The target was a halocyanin domain-containing protein from Halobacteria.

Target sequence, possibly a single domain of the protein: MYKTITSGRGNDYGNENETFDGWLDDVNNYTGVVDKMDVEQPEVVVGAEGNRGSFAFEPAAIKVSRGTTVKWVWTGEGGYHNVVDEGSSFESDLVQEEGSTFTHTFDSSGVYKYACTPHEALGMKGVIVVE

Starting minibinder sequence: NKKKKEKEKALEDFLFFAQKAEELYNKVKSGDPKFPNTPKSKRIIKIMFPTYFTEMPKNLKIILQ

Folding the sequences together gives this model.
């Protein structure tokens, strides 16, 4: 699933962050996978500062244990956002209001690449690594 | 100095959003499978385009200070 960190020559050389097949290459707030395996309900901020505005998931990538419920919490910035899995395991409503939340429980190990549908092209993307 | 760096970043961001707007226009016009002619897709596009046009004027104000 998650393998030996691979880095190539280029903009990210010397940074040993996972690339997830290039998924996070254009995500300017991605600094590495944040370990949340000991956190009962980790939170991800929706509409955090990043990607030339309020167009980020923060942290961009987290690692959680199987059975973890992740909670996305909206800042109210950047307009309408949603949280949509590339593999269609989860999809939130499209909301803009500060304090809105969305939750999903990850029962299966794997790498879940997700994005905000209207802002994916700006780099509003994230990853949940489930082990 | 800080003002010069702020203007340089604003110019880079302005050009970035202009490029994204052009890319979106071309994808929609060409029938890209990511933007099918459905009500759901049209709603997403109606959020995407205004984002670019909201951010570009903000950057332009900084550039022209």
């Amino acid at each position: 699933m998650y393998k030996t960190i691979t880095s190539g020559r280029g903009n990210d050389y010397g940074n040993e962050n996972e690339t997830f097949d290039g998924w996070l290459d254009d995500v300017n707030n991605y600094t590495g996978v944040v370990d949340k395996m000991d956190v009962e309900q980790p939170e991800v901020v929706v509409g955090a500062e990043g990607n030339r505005g309020s167009f980020a998931f923060e942290p961009a990538a987290i690692k959680v244990s199987r059975g973890t419920t992740v909670k996305w919490v909206w800042t109210g910035e950047g307009g309408y956002h949603n949280v949509v899995d590339e593999g269609s395991s989860f999809e939130s409503d499209l909301v803009q209001e500060e304090g809105s939340t969305f939750t999903h429980t990850f029962d299966s190990s794997g790498v879940y690449k997700y994005a905000c549908t209207p802002h994916e092209a700006l780099g509003m993307k994230g990853v949940i690594v489930v082990e | 100095n800080k003002k010069k760096k702020e203007k340089e970043k604003a110019l880079e961001d302005f050009l970035f959003f202009a490029q994204k707007a052009e890319e979106l226009y071309n994808k929609v016009k060409s029938g890209d499978p990511k933007f099918p002619n459905t009500p759901k897709s049209k709603r997403i596009i109606k959020i995407m385009f205004p984002t670019y046009f909201t951010e570009m004027p903000k950057n332009l104000k900084i550039i022209l200070q």

All structures and binding outcomes below are predictions from modeled complexes of binder and target, not measurements.

The first step made the binder substitution Phe16Glu, and in this variant predicted recognition of the target was far poorer than in the starting design. Phe16, in the binder's first helix, had rested against target Arg52 and Leu122, whereas the variant could not be placed on the target with confidence. Glutamate can in principle pair with arginine, but here it probably could not replace a broad nonpolar ring lying against the leucine and the arginine side chain.

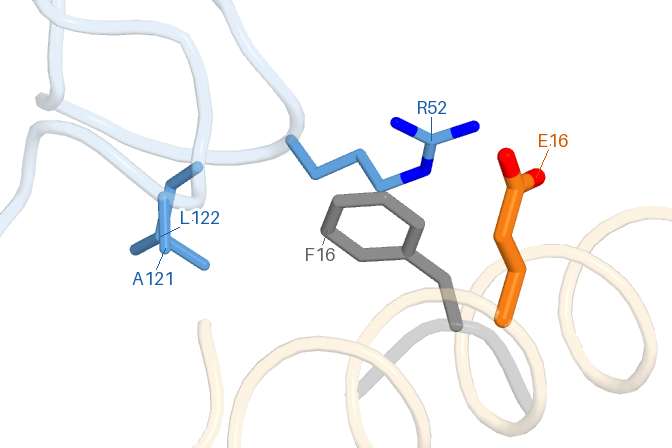
Phe16Glu is laid onto the earlier design's pose, with the old side chain in gray, the new one in orange, and target Arg52, Ala121 and Leu122 in blue. Only one of the repeated predictions is pictured each time, with dashes for its possible hydrogen bonds; the discussion ignores those that don't recur across predictions.

If Asp13Trp was made instead, modeled binding was much poorer than that of the starting design. Asp13, also in the binder's first helix, had lain against target Arg52 and formed a salt bridge with it. With tryptophan there, no reliable binding arrangement emerged. The loss of the negative charge, the added bulk, or both may have been responsible.

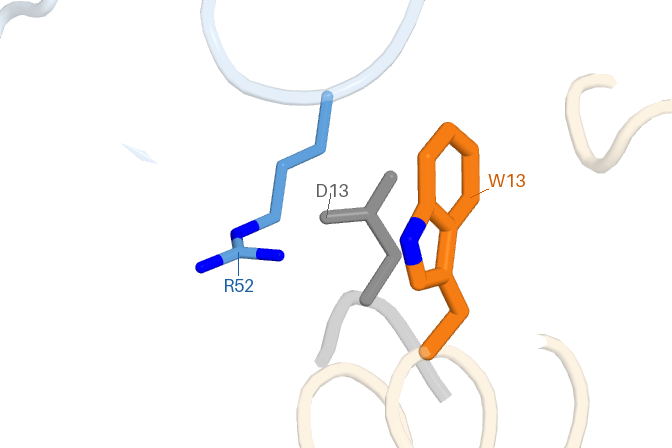
Asp13Trp is shown beside target Arg52.

Relative to the starting design, Asp13Asn+Phe17Gln gave a far poorer predicted binder. Asparagine kept roughly the shape of binder Asp13 but lacked the charge for its salt bridge to target Arg52. Glutamine replaced the ring of binder Phe17, which had touched target Arg52 and Leu122 from the next turn of the helix. The variant's position on the target was uncertain, and because the substitutions came together, their effects could not be separated.

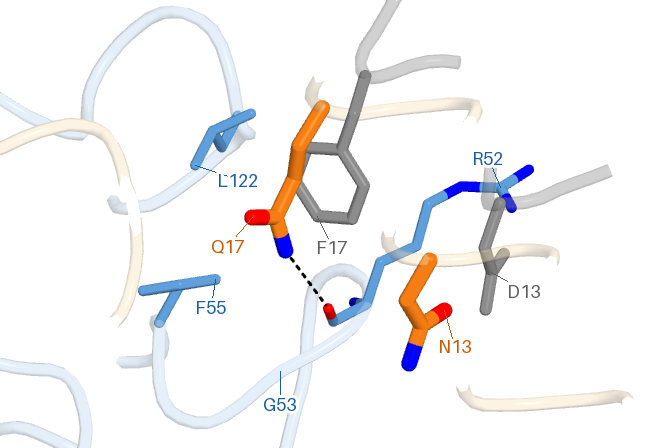
Asp13Asn+Phe17Gln is shown with target Arg52, Gly53, Phe55 and Leu122.

For Ile47Trp, binding was expected to fall sharply. Ile47, in the binder's second helix, had fitted against target Tyr80, Leu94 and Pro118. Tryptophan still reached Tyr80 and Leu94 but no longer met Pro118. Elsewhere, binder Lys20 lost its hydrogen bond to the backbone of target Ala121 and came to lie against target Leu122. The large ring probably fitted this nonpolar patch less well than the compact isoleucine, with effects that reached the other helix.

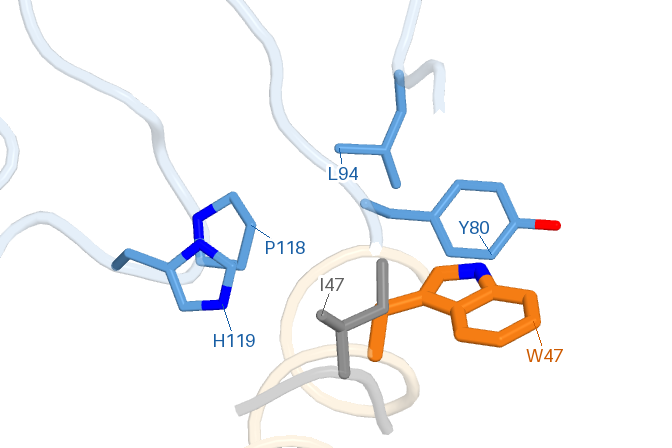
Ile47Trp is shown among target Tyr80, Leu94, Pro118 and His119.

The next step combined Arg43Tyr+Tyr52Gln, and computed binding went down steeply. Both positions lay in the binder's second helix, where Arg43 had leaned on target Leu94 and Tyr52 on target Leu122. The variant yielded no dependable complex. Glutamine may have covered a leucine less well than an aromatic ring, and a rigid tyrosine may have been a poor substitute for the flexible arginine, but this step isolated neither effect.

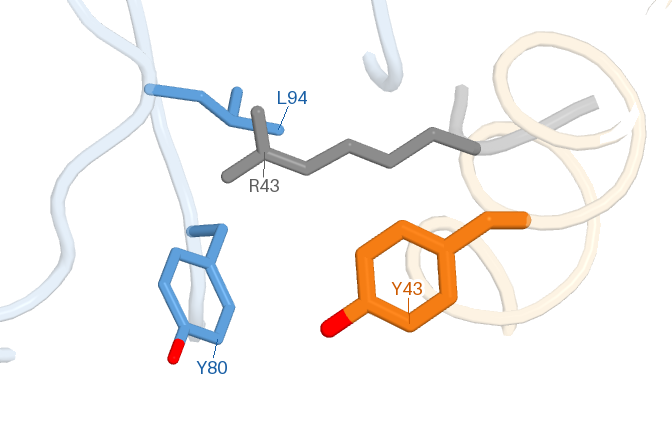
Arg43Tyr is shown with target Tyr80 and Leu94.

With Met48Leu applied, predicted binding was reduced relative to the starting design, which was still the best design so far. Met48, in the binder's second helix, had contacted target Pro118, and leucine did the same, so the contacts did not explain the loss. One possibility is that the unbranched, flexible methionine followed the surface of the proline ring more closely.

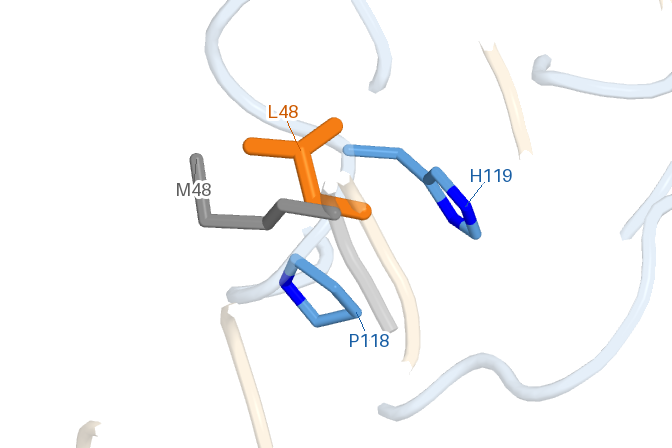
Met48Leu is shown next to target Pro118 and His119.

In the Lys20Gly variant, modeled recognition of the target was much poorer. Lys20, in the binder's first helix, had formed a hydrogen bond to the backbone of target Ala121, and the glycine variant found no well-defined place on the target. Glycine has no side chain with which to make that bond, and it also tends to destabilize helices. Either property could have contributed.

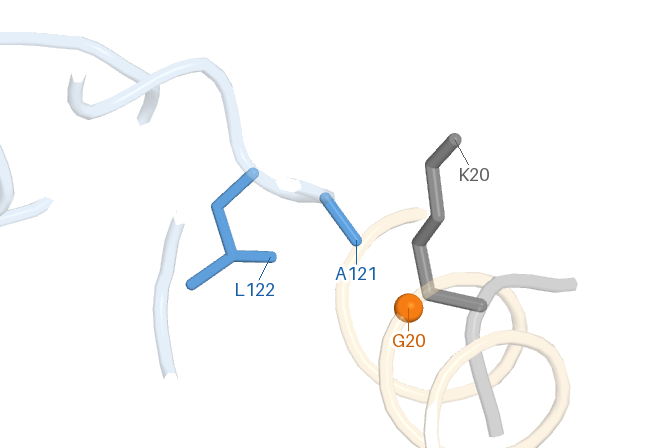
Lys20Gly is shown with target Ala121 and Leu122.

If Thr38Ser was made, predicted binding was comparable to that of the starting design. This position lay in a binder loop, and neither threonine nor serine made lasting contact with the target. The substitution kept a hydroxyl group and removed only a methyl group, which apparently mattered little there. It offered no clear gain and was not carried forward.

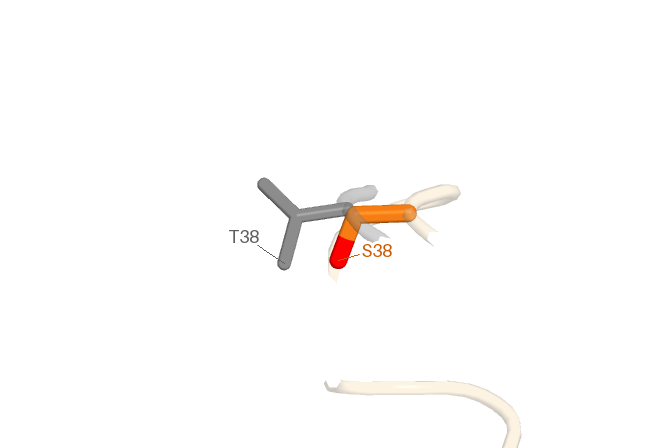
Thr38Ser is shown with no target residue close enough to be drawn.

Relative to the best design so far, Pro33Gly+Arg43Lys made a much poorer binder in the prediction. Binder Pro33 had occupied a loop without steadily touching the target, while binder Arg43 had lain against target Leu94. The variant could not be positioned reliably. Glycine may have loosened a loop that proline had restrained, or lysine may have preserved the charge of arginine without reproducing its packing. The pair left both explanations open.

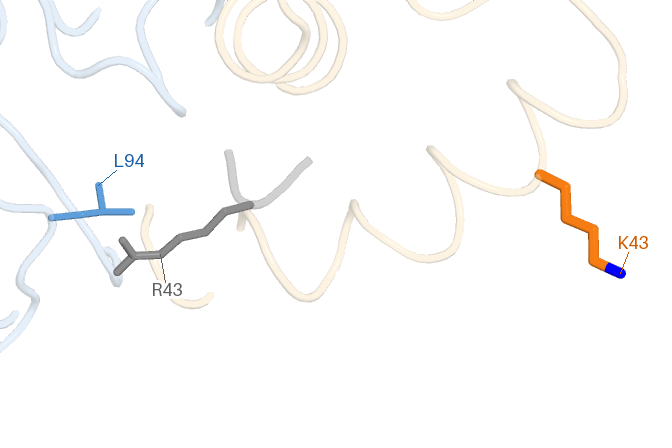
Arg43Lys is laid onto the earlier design's pose beside target Leu94.

For Lys20Val+Lys34Tyr, the model expected binding to fall a long way, and it gave no trustworthy arrangement of the two proteins. A valine side chain could not supply the hydrogen bond from binder Lys20 to the backbone of target Ala121. Lys34, in a binder loop, had had no regular partner on the target. The result agreed with that of Lys20Gly, although a cost from the new tyrosine could not be excluded.

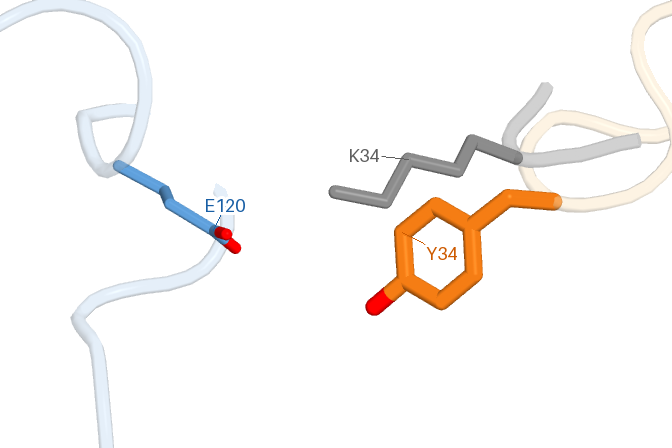
Lys34Tyr is laid onto the earlier design's pose near target Glu120.

The following step made Asp13Glu, and predicted binding went down. Glutamate still touched target Arg52 but did not form the salt bridge that aspartate had made, and binder Glu55 lost its contact with target Phe55. Since the charge was unchanged, the extra methylene group probably put the carboxylate in a less suitable place. Taken with the tryptophan and asparagine variants, this suggested that position 13 needed both a negative charge and a short reach.

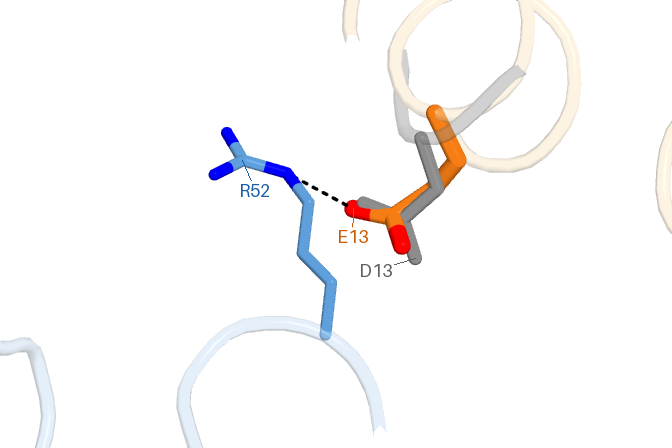
Asp13Glu is shown beside target Arg52.

With Glu22Ile applied, predicted binding was greatly enhanced over that of the starting design. Position 22 lay in the binder's first helix, but neither side chain made sustained contact with the target, so direct contacts did not account for the gain. Isoleucine may have improved packing within the binder, or removing a negative charge may have helped. The Glu22Ile variant became the best design so far, and the substitution was carried forward.

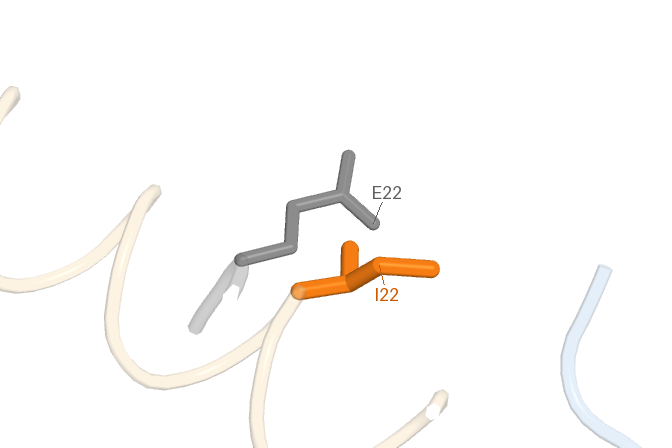
Glu22Ile is shown with no target residue near enough to appear.

In the variant that added Lys20Trp to this design, computed recognition of the target was far poorer. Binder Lys20 had still been hydrogen-bonded to the backbone of target Ala121, and with tryptophan the binder's placement became uncertain. Glycine, valine (as part of a pair) and tryptophan had now all accompanied large losses at this position. Their sizes differ widely, which pointed to the missing lysine, with its amino group on a long flexible chain, as the likely common cause.

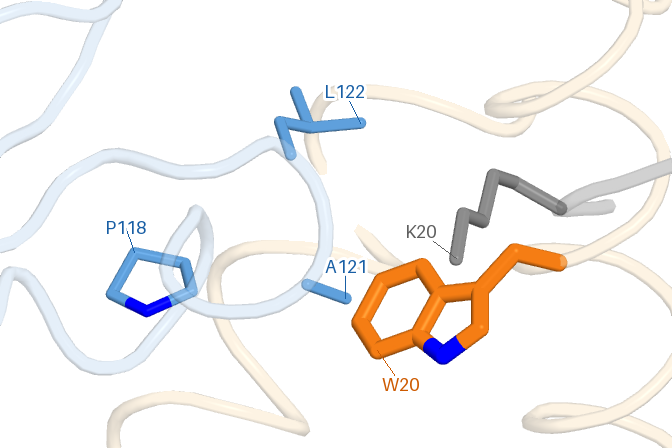
Lys20Trp is laid onto the earlier design's pose with target Pro118, Ala121 and Leu122.

If Glu12Lys+Ile44Asp was made, binding was predicted to be much poorer than that of the Glu22Ile design. Position 12, in the binder's first helix, had no stable target contact before or after. Ile44, in the second helix, had nestled against target Leu94, Thr117 and Pro118, whereas aspartate retained only Leu94, and the binder shifted on the target. Binder Arg43 parted from target Leu94, binder Ile47 from target Pro118, and binder Lys20 from the backbone of target Ala121.

In the shifted complex, binder Lys20 lay against target Leu122, binder Lys34 formed a salt bridge with target Glu120, and binder Tyr52 made a hydrogen bond to the backbone of target Pro118. These new contacts evidently did not compensate. Placing a charge against a largely nonpolar patch was a plausible cause of the loss, though Ile44Asp was not tested alone.

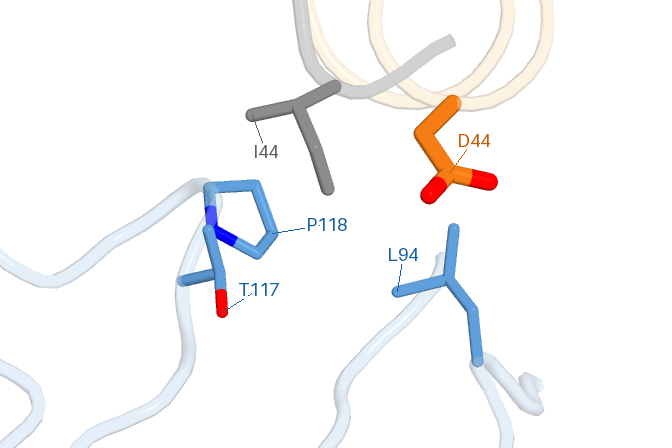
Ile44Asp is shown with target Leu94, Thr117 and Pro118.

Relative to the Glu22Ile design, Lys2Glu+Pro57Glu made a better predicted binder. Position 2 lay in the binder's first helix and position 57 in its second. Neither engaged the target consistently before or after, so the contacts offered no explanation. Glutamate near the start of a helix can interact favorably with the helix dipole and with nearby lysines, and replacing proline can make a helix more regular. Either might have helped, but neither substitution could be credited alone. Both were carried forward.

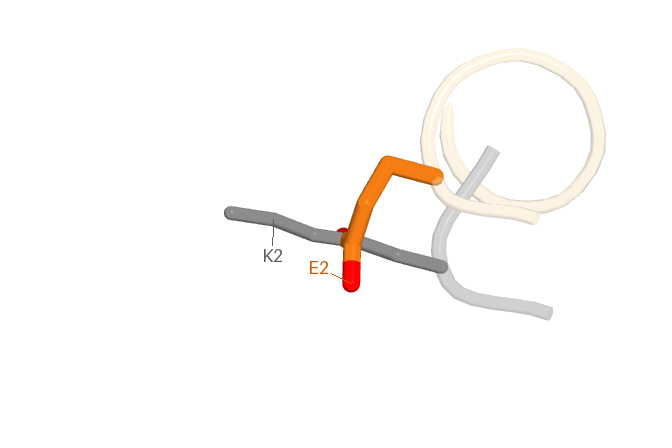
Lys2Glu is shown with no target residue close enough to be included.

For Phe16Thr+Met48Asp, binding was expected to fall far below that of the best design so far. Binder Phe16 had covered target Arg52 and Leu122, and binder Met48 had rested on target Pro118. The pair thus replaced a large nonpolar side chain in each helix with a smaller polar or charged one, and no convincing complex was obtained. Lost nonpolar packing was a reasonable inference, although the share of each substitution remained unknown.

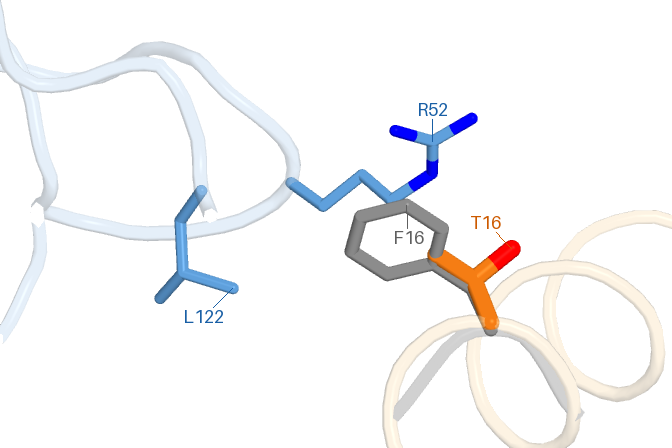
Phe16Thr is laid onto the earlier design's pose beside target Arg52 and Leu122.

The best design overall carried Lys2Glu+Glu22Ile+Pro57Glu. Its interface was modeled with confidence, and it was predicted to bind far better than the starting design.

Final sequence: NEKKKEKEKALEDFLFFAQKAIELYNKVKSGDPKFPNTPKSKRIIKIMFPTYFTEMEKNLKIILQ

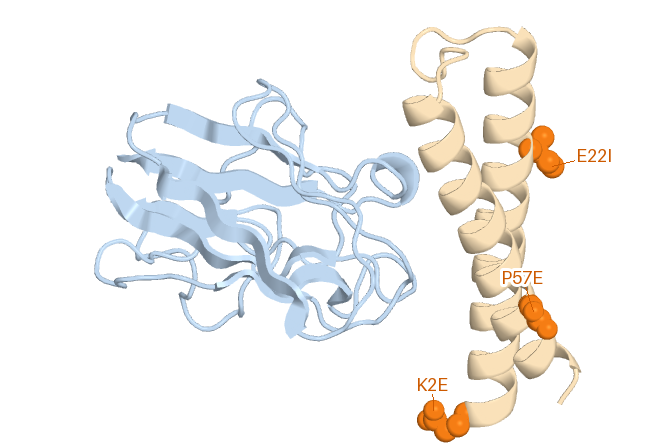
The whole final complex is shown with the target in pale blue, the binder in pale orange, and the side chains of Lys2Glu+Glu22Ile+Pro57Glu as orange spheres.

Against this target, the predictions favored a first helix with a short acidic side chain, Asp13, paired with target Arg52. They also favored aromatic rings at binder positions 16 and 17 against target Arg52 and Leu122, with Phe17 reaching target Phe55 as well in the final complex, and a lysine at position 20 to bond with the backbone of target Ala121. In the second helix, they favored the medium-sized nonpolar side chains Ile44, Ile47 and Met48 around target Pro118, with the isoleucines extending to target Leu94.

Binder Arg43 against target Leu94 and binder Tyr52 against target Leu122 also appeared worth keeping, though they were changed only in paired substitutions. The remaining contacts were never tested by substitution: binder Lys40 formed a salt bridge with target Glu91, binder Thr51 made a hydrogen bond to target His119, and both Thr51 and binder Glu55 touched target Phe55.

The predictions disfavored acidic residues at the nonpolar contact positions, tryptophan at positions 13, 20 and 47, and even the conservative substitutions Asp13Glu and Met48Leu. They favored preserving the binding face and seeking gains at positions outside it, as with Ile22 and the pair of Glu2 and Glu57.